User: The target is single-stranded DNA-binding protein from Crocinitomicaceae.

Target sequence: MNTVHNSVNLIGRTGINPVIRTFTNGVKLAKFSLATNETIFDPNGKTIKTQWHNLVAWGKKAELIEKYVKKGQMIAVEGKLINKVLTDLNGKKSKLTQIQVDEILLINQQLKHA

Starting antibody Fv, numbered sequentially along the heavy (H:) and light (L:) chains: VH: DVQLQESGPSLVKPSQTLSLTCSVTGDSIALKAWSWIRKFPGNRLEYMGYVVLRNITYYNPSLKSRISITRDTSKNQYYLDLNSVTTEDTATYYCANLQYGYWGQGTLVTVSA VL: DIVLTQSPATLSVTPGNSVSLSCRASQSVSNYLHWYQQKSHESPRLLIKFATTRVSGIPSRFSGSGSGTDFTLSINSVETEDFGMYFCQQSYDPHFTFGGGTKLEIK

The two are predicted to dock like this:
């Protein structure tokens, strides 16, 4: 359950197949990108603005993503923002914003009832 | 098996709010996607919107100022409210889960003075 | 909105003959195109999912083809229970849309 303090709700489309990493203790991490579109109106008509989001999922959610999420699928995501500061080999700092997945559903895929 | 059943009034007056209930049996509505769809006289289908997961709703832009889709997980029901109806809202209304291919029977709602 | 244009609007056929129904999308929907049948006084029934995949329990005389913008539902050797309305529906965009339908009727 997302709290009012840190809550993200998205519907979007995956750009590439998720990248899966499995650690030696068996824990899985899934990383993928999600595109969300917004229609912008201007005097010359309307345009589509795309925002790309970095998503991460751990454990059981990562396992579901590995099995069911492919490039180009429309998904709904509930999660929270995670901001990281990254330091490169030269000591230069940069920021990375990720969305940690709490719940995910493939909107345009037919599923069988378990 | 999963079953969906629409319930609500069959006649609504112009300017009123059309309120429908979808009762779902055989599965929990939690963390899934649940839709409202209507069919006009003349057989045109219109996708009205859906609720998904816990807090996500999507509404057809043509309806966004008038439509509300909500749910009550404890009753295993979800709802359609359509405000300020006109005779052009006369249609058969269906609840559905398109991911699993489940549809209710449909309920005809007539908007007439 | 992604507009789905179905043609023809009405198709008259003698049972035993084969027909093809067209659905054209206003932009690519990849393979996120589904076909439904709706008979009088019934709810829509899903026939073909993802352009080409026949749903379990649907007779083999129904088949789907196409991708992107042009899609076809084929009914080989039409039977009397096949008459009714046929709709395509796209799930590529979060704003799902339906085509205007094709009425299949006895000639």
């Amino acid at each position: 359950m997302n709290t009012v303090h840190n809550s993200v709700n998205l519907i979007g489309r995956t750009g590439i197949n998720p990248v899966i990493r499995t650690f030696t203790n068996g824990v899985k991490l899934a990383k993928f990108s999600l595109a969300t579109n917004e229609t912008i109106f201007d005097p010359n008509g309307k345009t589509i603005k795309t925002q790309w989001h970095n998503l991460v999922a751990w454990g059981k959610k990562a396992e579901l993503i590995e099995k069911y999420v492919k490039k180009g699928q429309m998904i709904a995501v509930e999660g929270k923002l995670i901001n990281k500061v990254l330091t490169d080999l030269n000591g230069k700092k940069s920021k990375l914003t990720q969305i940690q997945v709490d719940e995910i559903l493939l909107i345009n895929q037919q599923l069988k009832h378990a | 098996d999963v079953q969906l059943q629409e319930s609500g009034p069959s006649l609504v007056k112009p300017s009123q709010t059309l309120s429908l209930t979808c009762s779902v049996t055989g599965d929990s509505i939690a963390l899934k996607a649940w839709s409202w769809i209507r069919k006009f006289p003349g057989n045109r289908l219109e996708y009205m919107g859906y609720v998904v997961l816990r807090n996500i709703t999507y509404y057809n832009p043509s309806l966004k100022s008038r439509i509300s889709i909500t749910r009550d997980t404890s009753k295993n029901q979800y709802y359609l409210d359509l405000n300020s109806v006109t005779t052009e809202d006369t249609a058969t209304y269906y609840c559905a889960n398109l991911q699993y291919g489940y549809w209710g029977q449909g309920t005809l709602v007539t908007v007439s003075a | 909105d992604i507009v789905l244009t179905q043609s023809p609007a009405t198709l008259s056929v003698t049972p035993g003959n084969s027909v093809s129904l067209s659905c054209r999308a206003s932009q690519s929907v990849s393979n996120y195109l589904h076909w439904y049948q709706q008979k009088s006084h019934e709810s829509p029934r899903l026939l073909i999912k993802f352009a080409t995949t026949r749903v379990s329990g649907i007779p083999s005389r129904f088949s789907g083809s196409g991708s992107g913008t042009d899609f076809t539902l084929s009914i080989n050797s039409v039977e009397t229970e096949d008459f009714g309305m046929y709709f395509c529906q796209q799930s590529y965009d979060p704003h799902f849309t339906f085509g205007g339908g094709t009425k299949l009727e006895i000639k």

Model: All structures and binding effects here are computational predictions, with no experimental measurements behind them.

User: The first candidate is H:D27R/H:Y102Q. H:D27 has no steady target contact, and H:Y102 only grazes target H113. What happens?

Model: Predicted binding is essentially unchanged, so the starting sequence remains the working design. Neither new side chain settles against the target, suggesting that both lie outside the main interface.

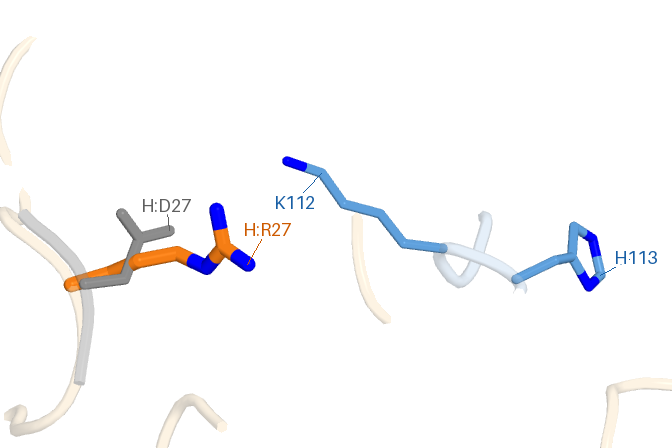
H:D27R with target K112 and H113; close-ups show old side chains in gray, new ones in orange and target residues in blue. Here and below, any dashes link polar atoms that lie close in one sampled model; the text counts only contacts that most of the models share.

User: What about H:Q99Y? This CDR-H3 glutamine hydrogen-bonds to the target backbone at L106 and Q109.

Model: That brings a large predicted loss. The model cannot place the antibody reliably. Tyrosine may be too bulky to reach those backbone groups as the slender amide does.

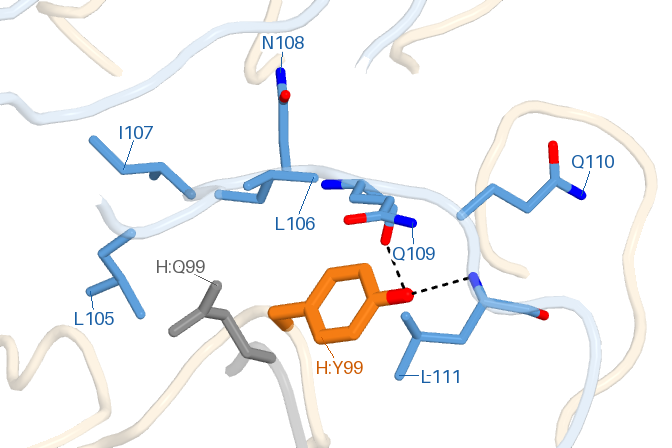
H:Q99Y with target L105 through L111.

User: Next is H:Y50F/H:L53Q/L:Y92W. H:Y50 rests on target I11 and I107, H:L53 on A76–E78 and E103–L105, and L:Y92 meets R13.

Model: By the model, this candidate is far less likely to bind, and no dependable pose emerges. A polar glutamine could suit the leucine's partly hydrophobic site poorly, but any of the substitutions might be responsible.

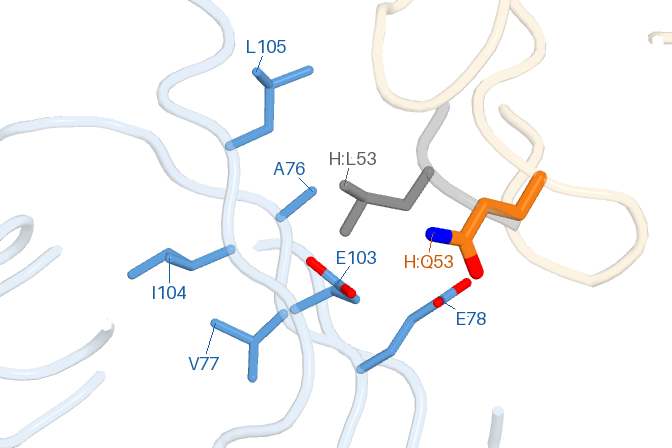
H:L53Q, laid onto the earlier design's pose, with target A76–E78 and E103–L105.

User: And H:Q99N, shortening the amide that bonds to target L106 and Q109?

Model: The prediction hardly moves, and the working design stays. Asparagine keeps the L106 backbone bond and leans on L105, but gives up Q109. A smaller polar group apparently does an adequate job.

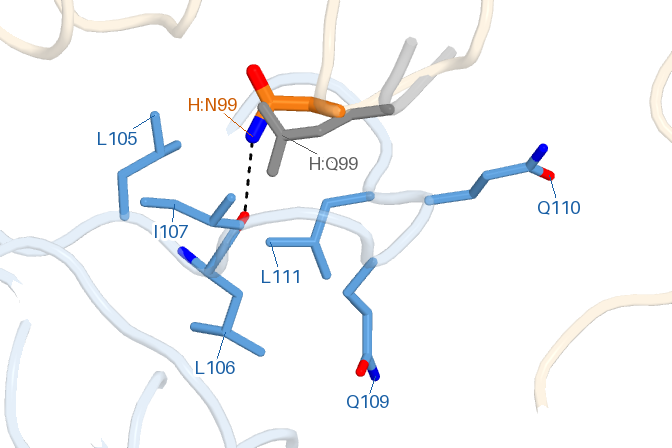
H:Q99N with target L105, L106 and Q109.

User: How does H:I56Y fare? The CDR-H2 isoleucine lies against target N9, I11 and E78.

Model: The predicted loss is large, with no trustworthy placement of the antibody. A compact aliphatic group probably fits these strand residues better than a long aromatic one.

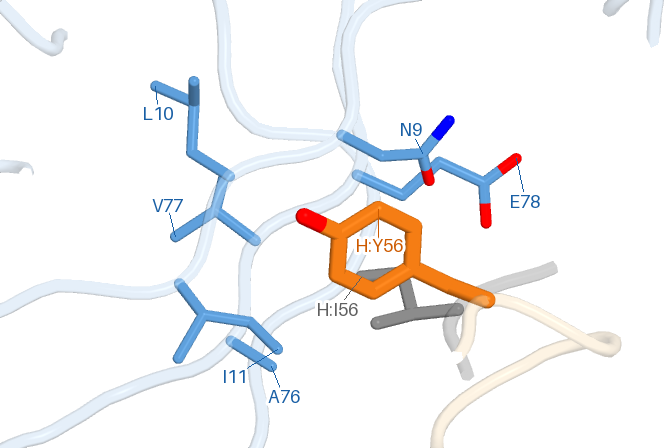
H:I56Y with target N9, I11 and E78.

User: In CDR-L3, L:D93 only brushes target R13 and M74. What does L:D93G do?

Model: It gives a predicted gain and becomes the working design. The glycine backbone hydrogen-bonds to R13, and H:L98 gains a backbone bond to target Q110. Removing a little-used side chain may let the loop settle more comfortably.

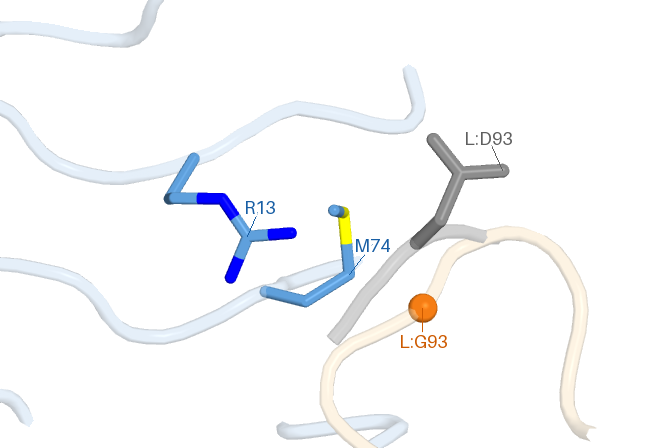
L:D93G with target R13 and M74.

User: Now H:Y50M/H:Q99H/L:Y92E. H:Y50 contacts target I107, H:Q99 bonds to the backbone of L106, Q109 and L111, and L:Y92 lies along R13 with a backbone bond.

Model: This candidate is more likely to bind, by the model, and all three substitutions carry forward. Methionine keeps the I107 contact, while histidine bonds to L106 and rests on I107 and Q110. Glutamate forms a salt bridge with R13, though L:G93 loses its bond there. The charge pairing is a plausible contributor, but its effect is not isolated.

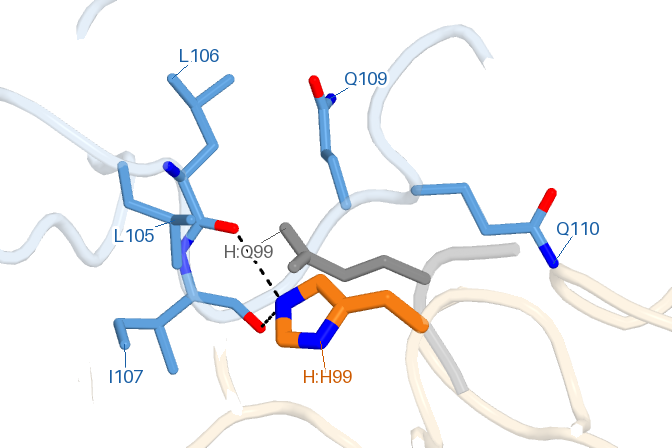
H:Q99H with target L106, I107 and Q110.

User: What about H:L53I alone? The leucine nestles among target A76, E78 and E103–L105.

Model: Predicted binding falls sharply, and the model finds no convincing pose. Isoleucine is similarly hydrophobic but branches closer to the backbone, so shape probably matters here.

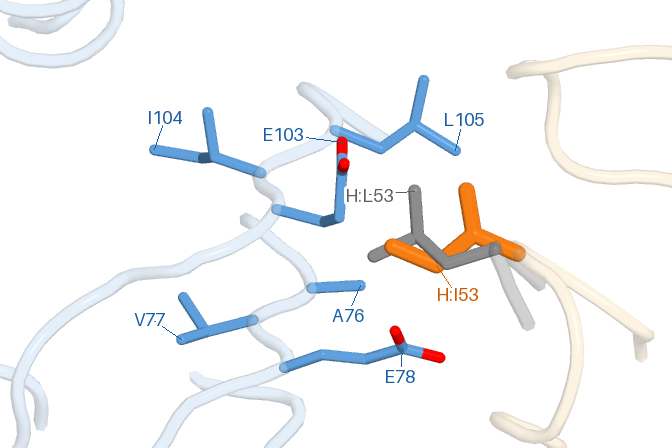
H:L53I with target A76–E78 and E103–L105.

User: Next, H:Y58S/L:G93A. H:Y58 skims target I11, and L:G93 is just within reach of R13 and M74.

Model: The pair yields a predicted loss. Serine still skims I11, alanine has no lasting contact, and L:P94 leaves I11, although L:S91 gains bonds to target N108. The loop may prefer glycine's flexibility, but losing the tyrosine could also matter.

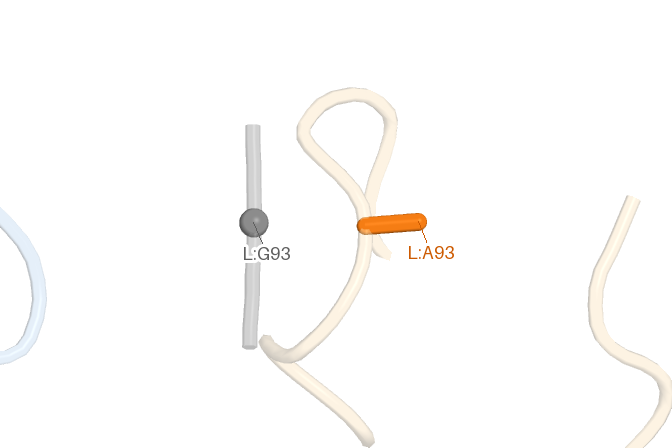
L:G93A, with no target residue near enough to draw.

User: And H:M50Y/L:E92Y/L:F96R? H:M50 and L:F96 both press on target I107, while L:E92 pairs with R13.

Model: The model makes this one much less likely to bind. H:Y50 scarcely reaches I107, L:Y92 contacts R13 without a salt bridge, and L:R96 bonds to the I107 backbone instead of packing against it. Both tyrosines were in earlier working designs, which casts suspicion on placing arginine beside a hydrophobic residue, without proving it.

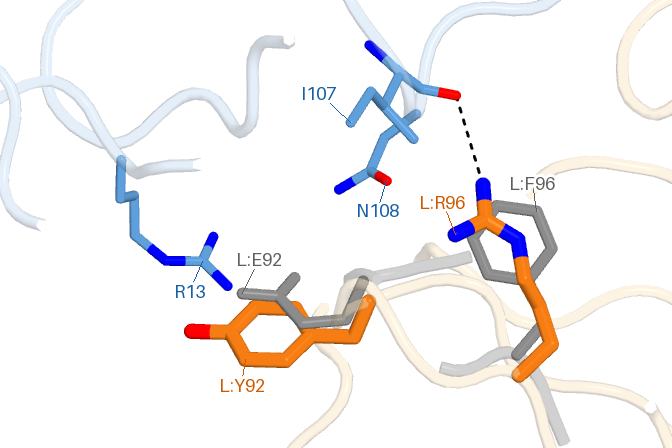
L:E92Y/L:F96R with target R13, I107 and N108.

User: Consider H:H99D/H:Y102Q/L:K49N. H:H99 engages target L106, I107 and Q110, H:Y102 has no steady partner, and framework L:K49 grazes Q110.

Model: A predicted loss follows. Aspartate keeps I107 but bonds to the N108 backbone instead of L106, and the other new residues contribute little contact. The L:E92 salt bridge to R13 also disappears. Those lost polar links may explain the result, though no single substitution can be blamed.

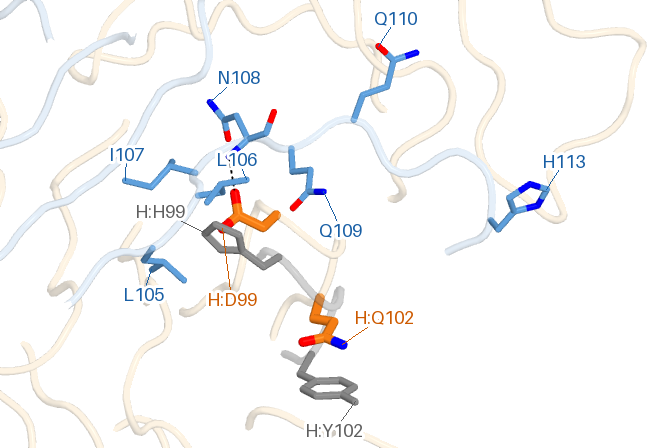
H:H99D/H:Y102Q with target L105–Q110 and H113.

User: What of H:Y100L/L:F96W? H:Y100 covers target L111 and K112 and bonds to the L111 backbone; L:F96 sits on I107.

Model: This candidate is less likely to bind, by the model. Tryptophan retains I107, but leucine only brushes Q110. A weaker hold on the target's C-terminal tail is a reasonable guess at the cause.

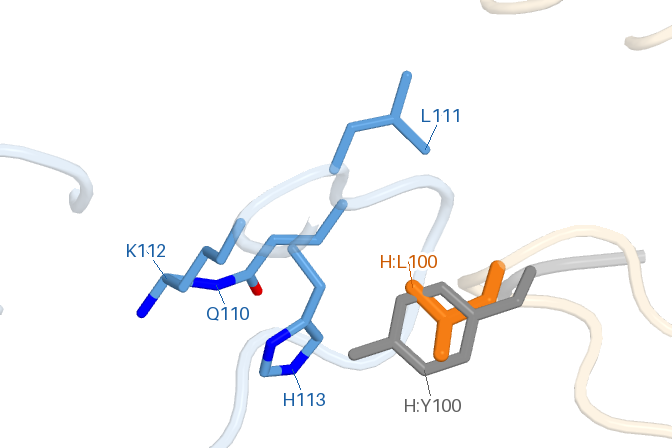
H:Y100L with target Q110 through H113.

User: Then H:L31T/H:L53S/L:K49R. H:L31 touches target E103, H:L53 fills its site around A76 and L105, and L:K49 lightly meets Q110.

Model: Together they cause a large predicted loss. The pose shifts: serine bonds to E78, threonine just reaches L105, and arginine finds no steady partner. H:R54 and H:N55 lose their backbone bonds to E78, and H:R54 its salt bridge to E103. Serine may be too small to keep CDR-H2 seated, though the other substitutions could contribute.

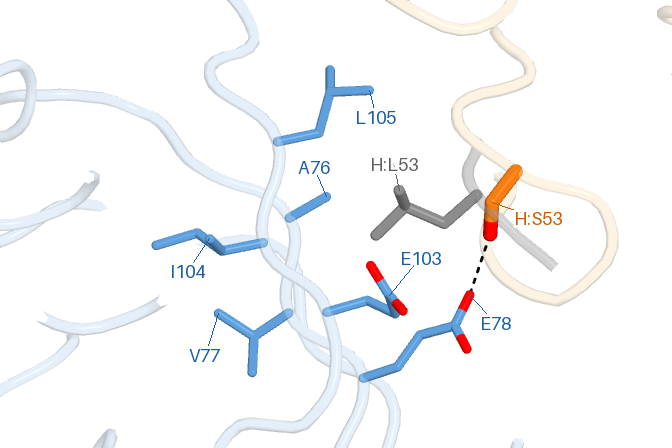
H:L53S with target A76–E78 and E103–L105.

User: How about H:H99Q/H:G101D? The histidine contacts target L106, I107 and Q110, while the glycine has no regular contact.

Model: The result is a predicted gain, making this the working design. The restored glutamine bonds to the L106 and Q109 backbone, and its own backbone pairs with L111 and K112. Aspartate forms a salt bridge with K112, while L:K49, L:V55 and L:S56 pick up contacts with K112 or H113. The two substitutions plausibly help secure the tail between the antibody chains.

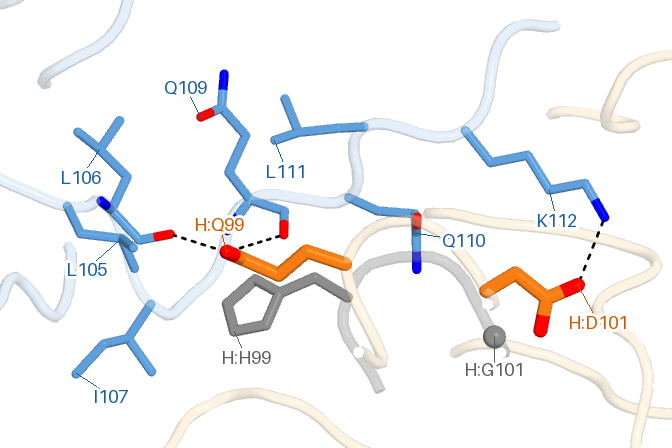
H:H99Q/H:G101D with target L106, Q109, L111 and K112.

User: Next comes H:L31Y/L:E92K. H:L31 rests against target E103, and L:E92 has a salt bridge and a backbone bond to R13.

Model: Binding becomes far less likely in the model. Tyrosine only grazes L105, and lysine keeps the backbone bond but cannot form the salt bridge. Some tail contacts go too. Repulsion from R13 and the lost E103 contact are both possible causes.

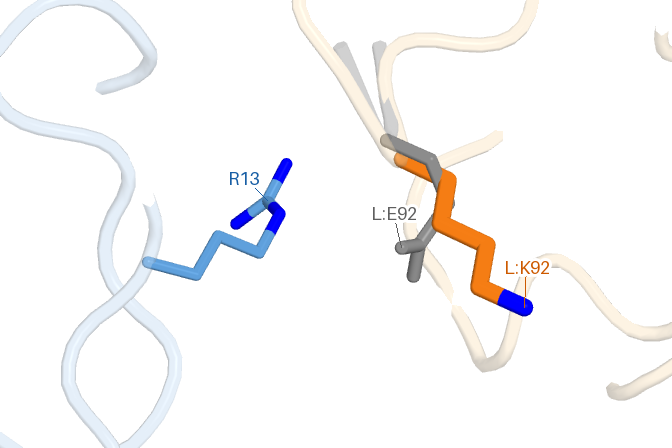
L:E92K with target R13, the old binder laid onto the new pose.

User: And H:L53Y/L:F50N? H:L53 sits among target A76, E78 and E103–L105, and L:F50 lies over Q109 and Q110.

Model: The model predicts a large loss. Tyrosine contacts A76, E103 and L105 and bonds to the I104 and L105 backbone, but H:R54 and H:N55 lose their E78 bonds, and the E103 salt bridge breaks. Asparagine hardly reaches Q110. The larger ring may displace its neighbors, although removing L:F50 could share the blame.

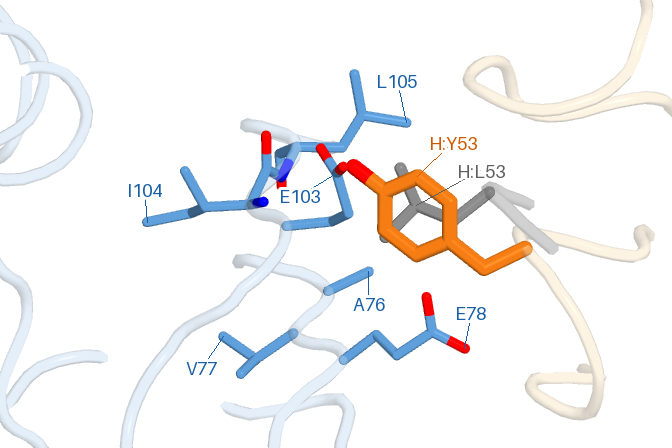
H:L53Y with target A76–E78 and E103–L105.

User: What does H:D101R do to the position that pairs with target K112?

Model: It produces a predicted loss. Arginine merely skims Q110, and H:Q99, L:K49 and L:V55 lose their K112 contacts too. This suggests that a negative charge here helps position the lysine for its other partners.

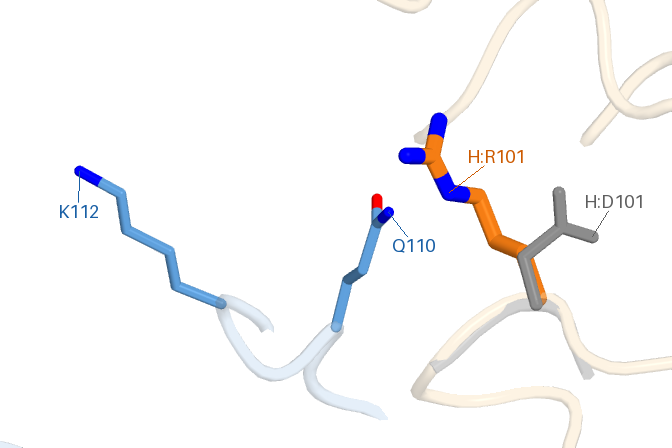
H:D101R with target Q110 and K112.

User: What about H:V52L/H:L53I? H:V52 touches target L105, and H:L53 spans A76, E78 and E103–L105.

Model: Here the predicted loss is large, and no reliable pose forms. H:L53I did the same alone, so this reveals little about H:V52L.

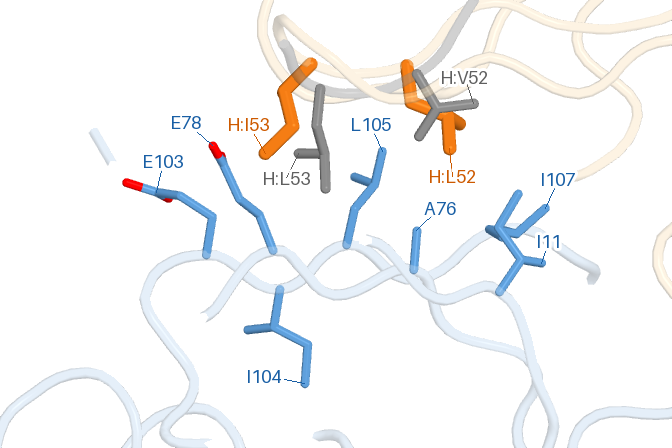
H:V52L/H:L53I with target I11, A76, E78 and E103–L105.

User: Which design comes out best, and what does this target want?

Model: The best carries H:Y50M/H:G101D/L:Y92E/L:D93G. By the model it is far more likely to bind than the start, with a confidently predicted interface.

Final sequence: VH: DVQLQESGPSLVKPSQTLSLTCSVTGDSIALKAWSWIRKFPGNRLEYMGMVVLRNITYYNPSLKSRISITRDTSKNQYYLDLNSVTTEDTATYYCANLQYDYWGQGTLVTVSA VL: DIVLTQSPATLSVTPGNSVSLSCRASQSVSNYLHWYQQKSHESPRLLIKFATTRVSGIPSRFSGSGSGTDFTLSINSVETEDFGMYFCQQSEGPHFTFGGGTKLEIK

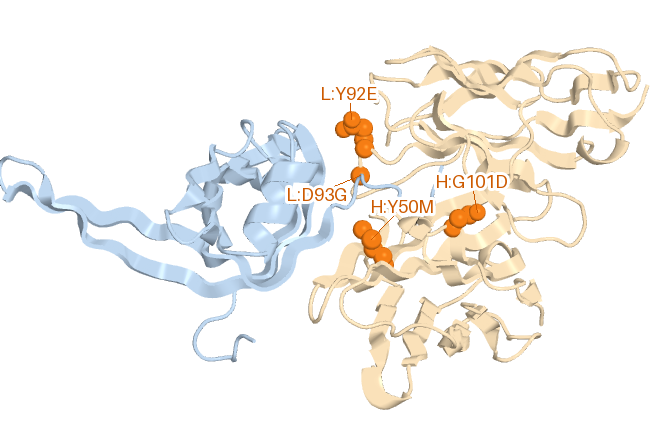
The final complex, with the target pale blue, the binder pale orange and side chains that differ from the start as orange spheres.

On the target's strands, the predictions favor a closely fitted CDR-H2: leucine at H:53 against A76 and L105, compact H:I56 beside I11, and H:R54 pairing with D102 and E103. Backbone bonds from H:R54 and H:N55 to E78 accompany that fit. Target I107 appears to suit hydrophobic partners such as H:M50 and L:F96.

Along the tail, they favor a modest-sized hydrogen-bonding side chain at H:99, with glutamine in the best design, alongside H:Y100 on L111 and L:F50 on Q109 and Q110. They also favor acidic residues facing the target's positive charges, H:D101 at K112 and L:E92 at R13, with glycine at L:93.

The predictions argue against replacing H:L53, even with isoleucine, and against tyrosine at H:56 or H:99 or arginine at H:101. Positive charges at L:92 and L:96 also look unfavorable, though those appear only alongside other substitutions.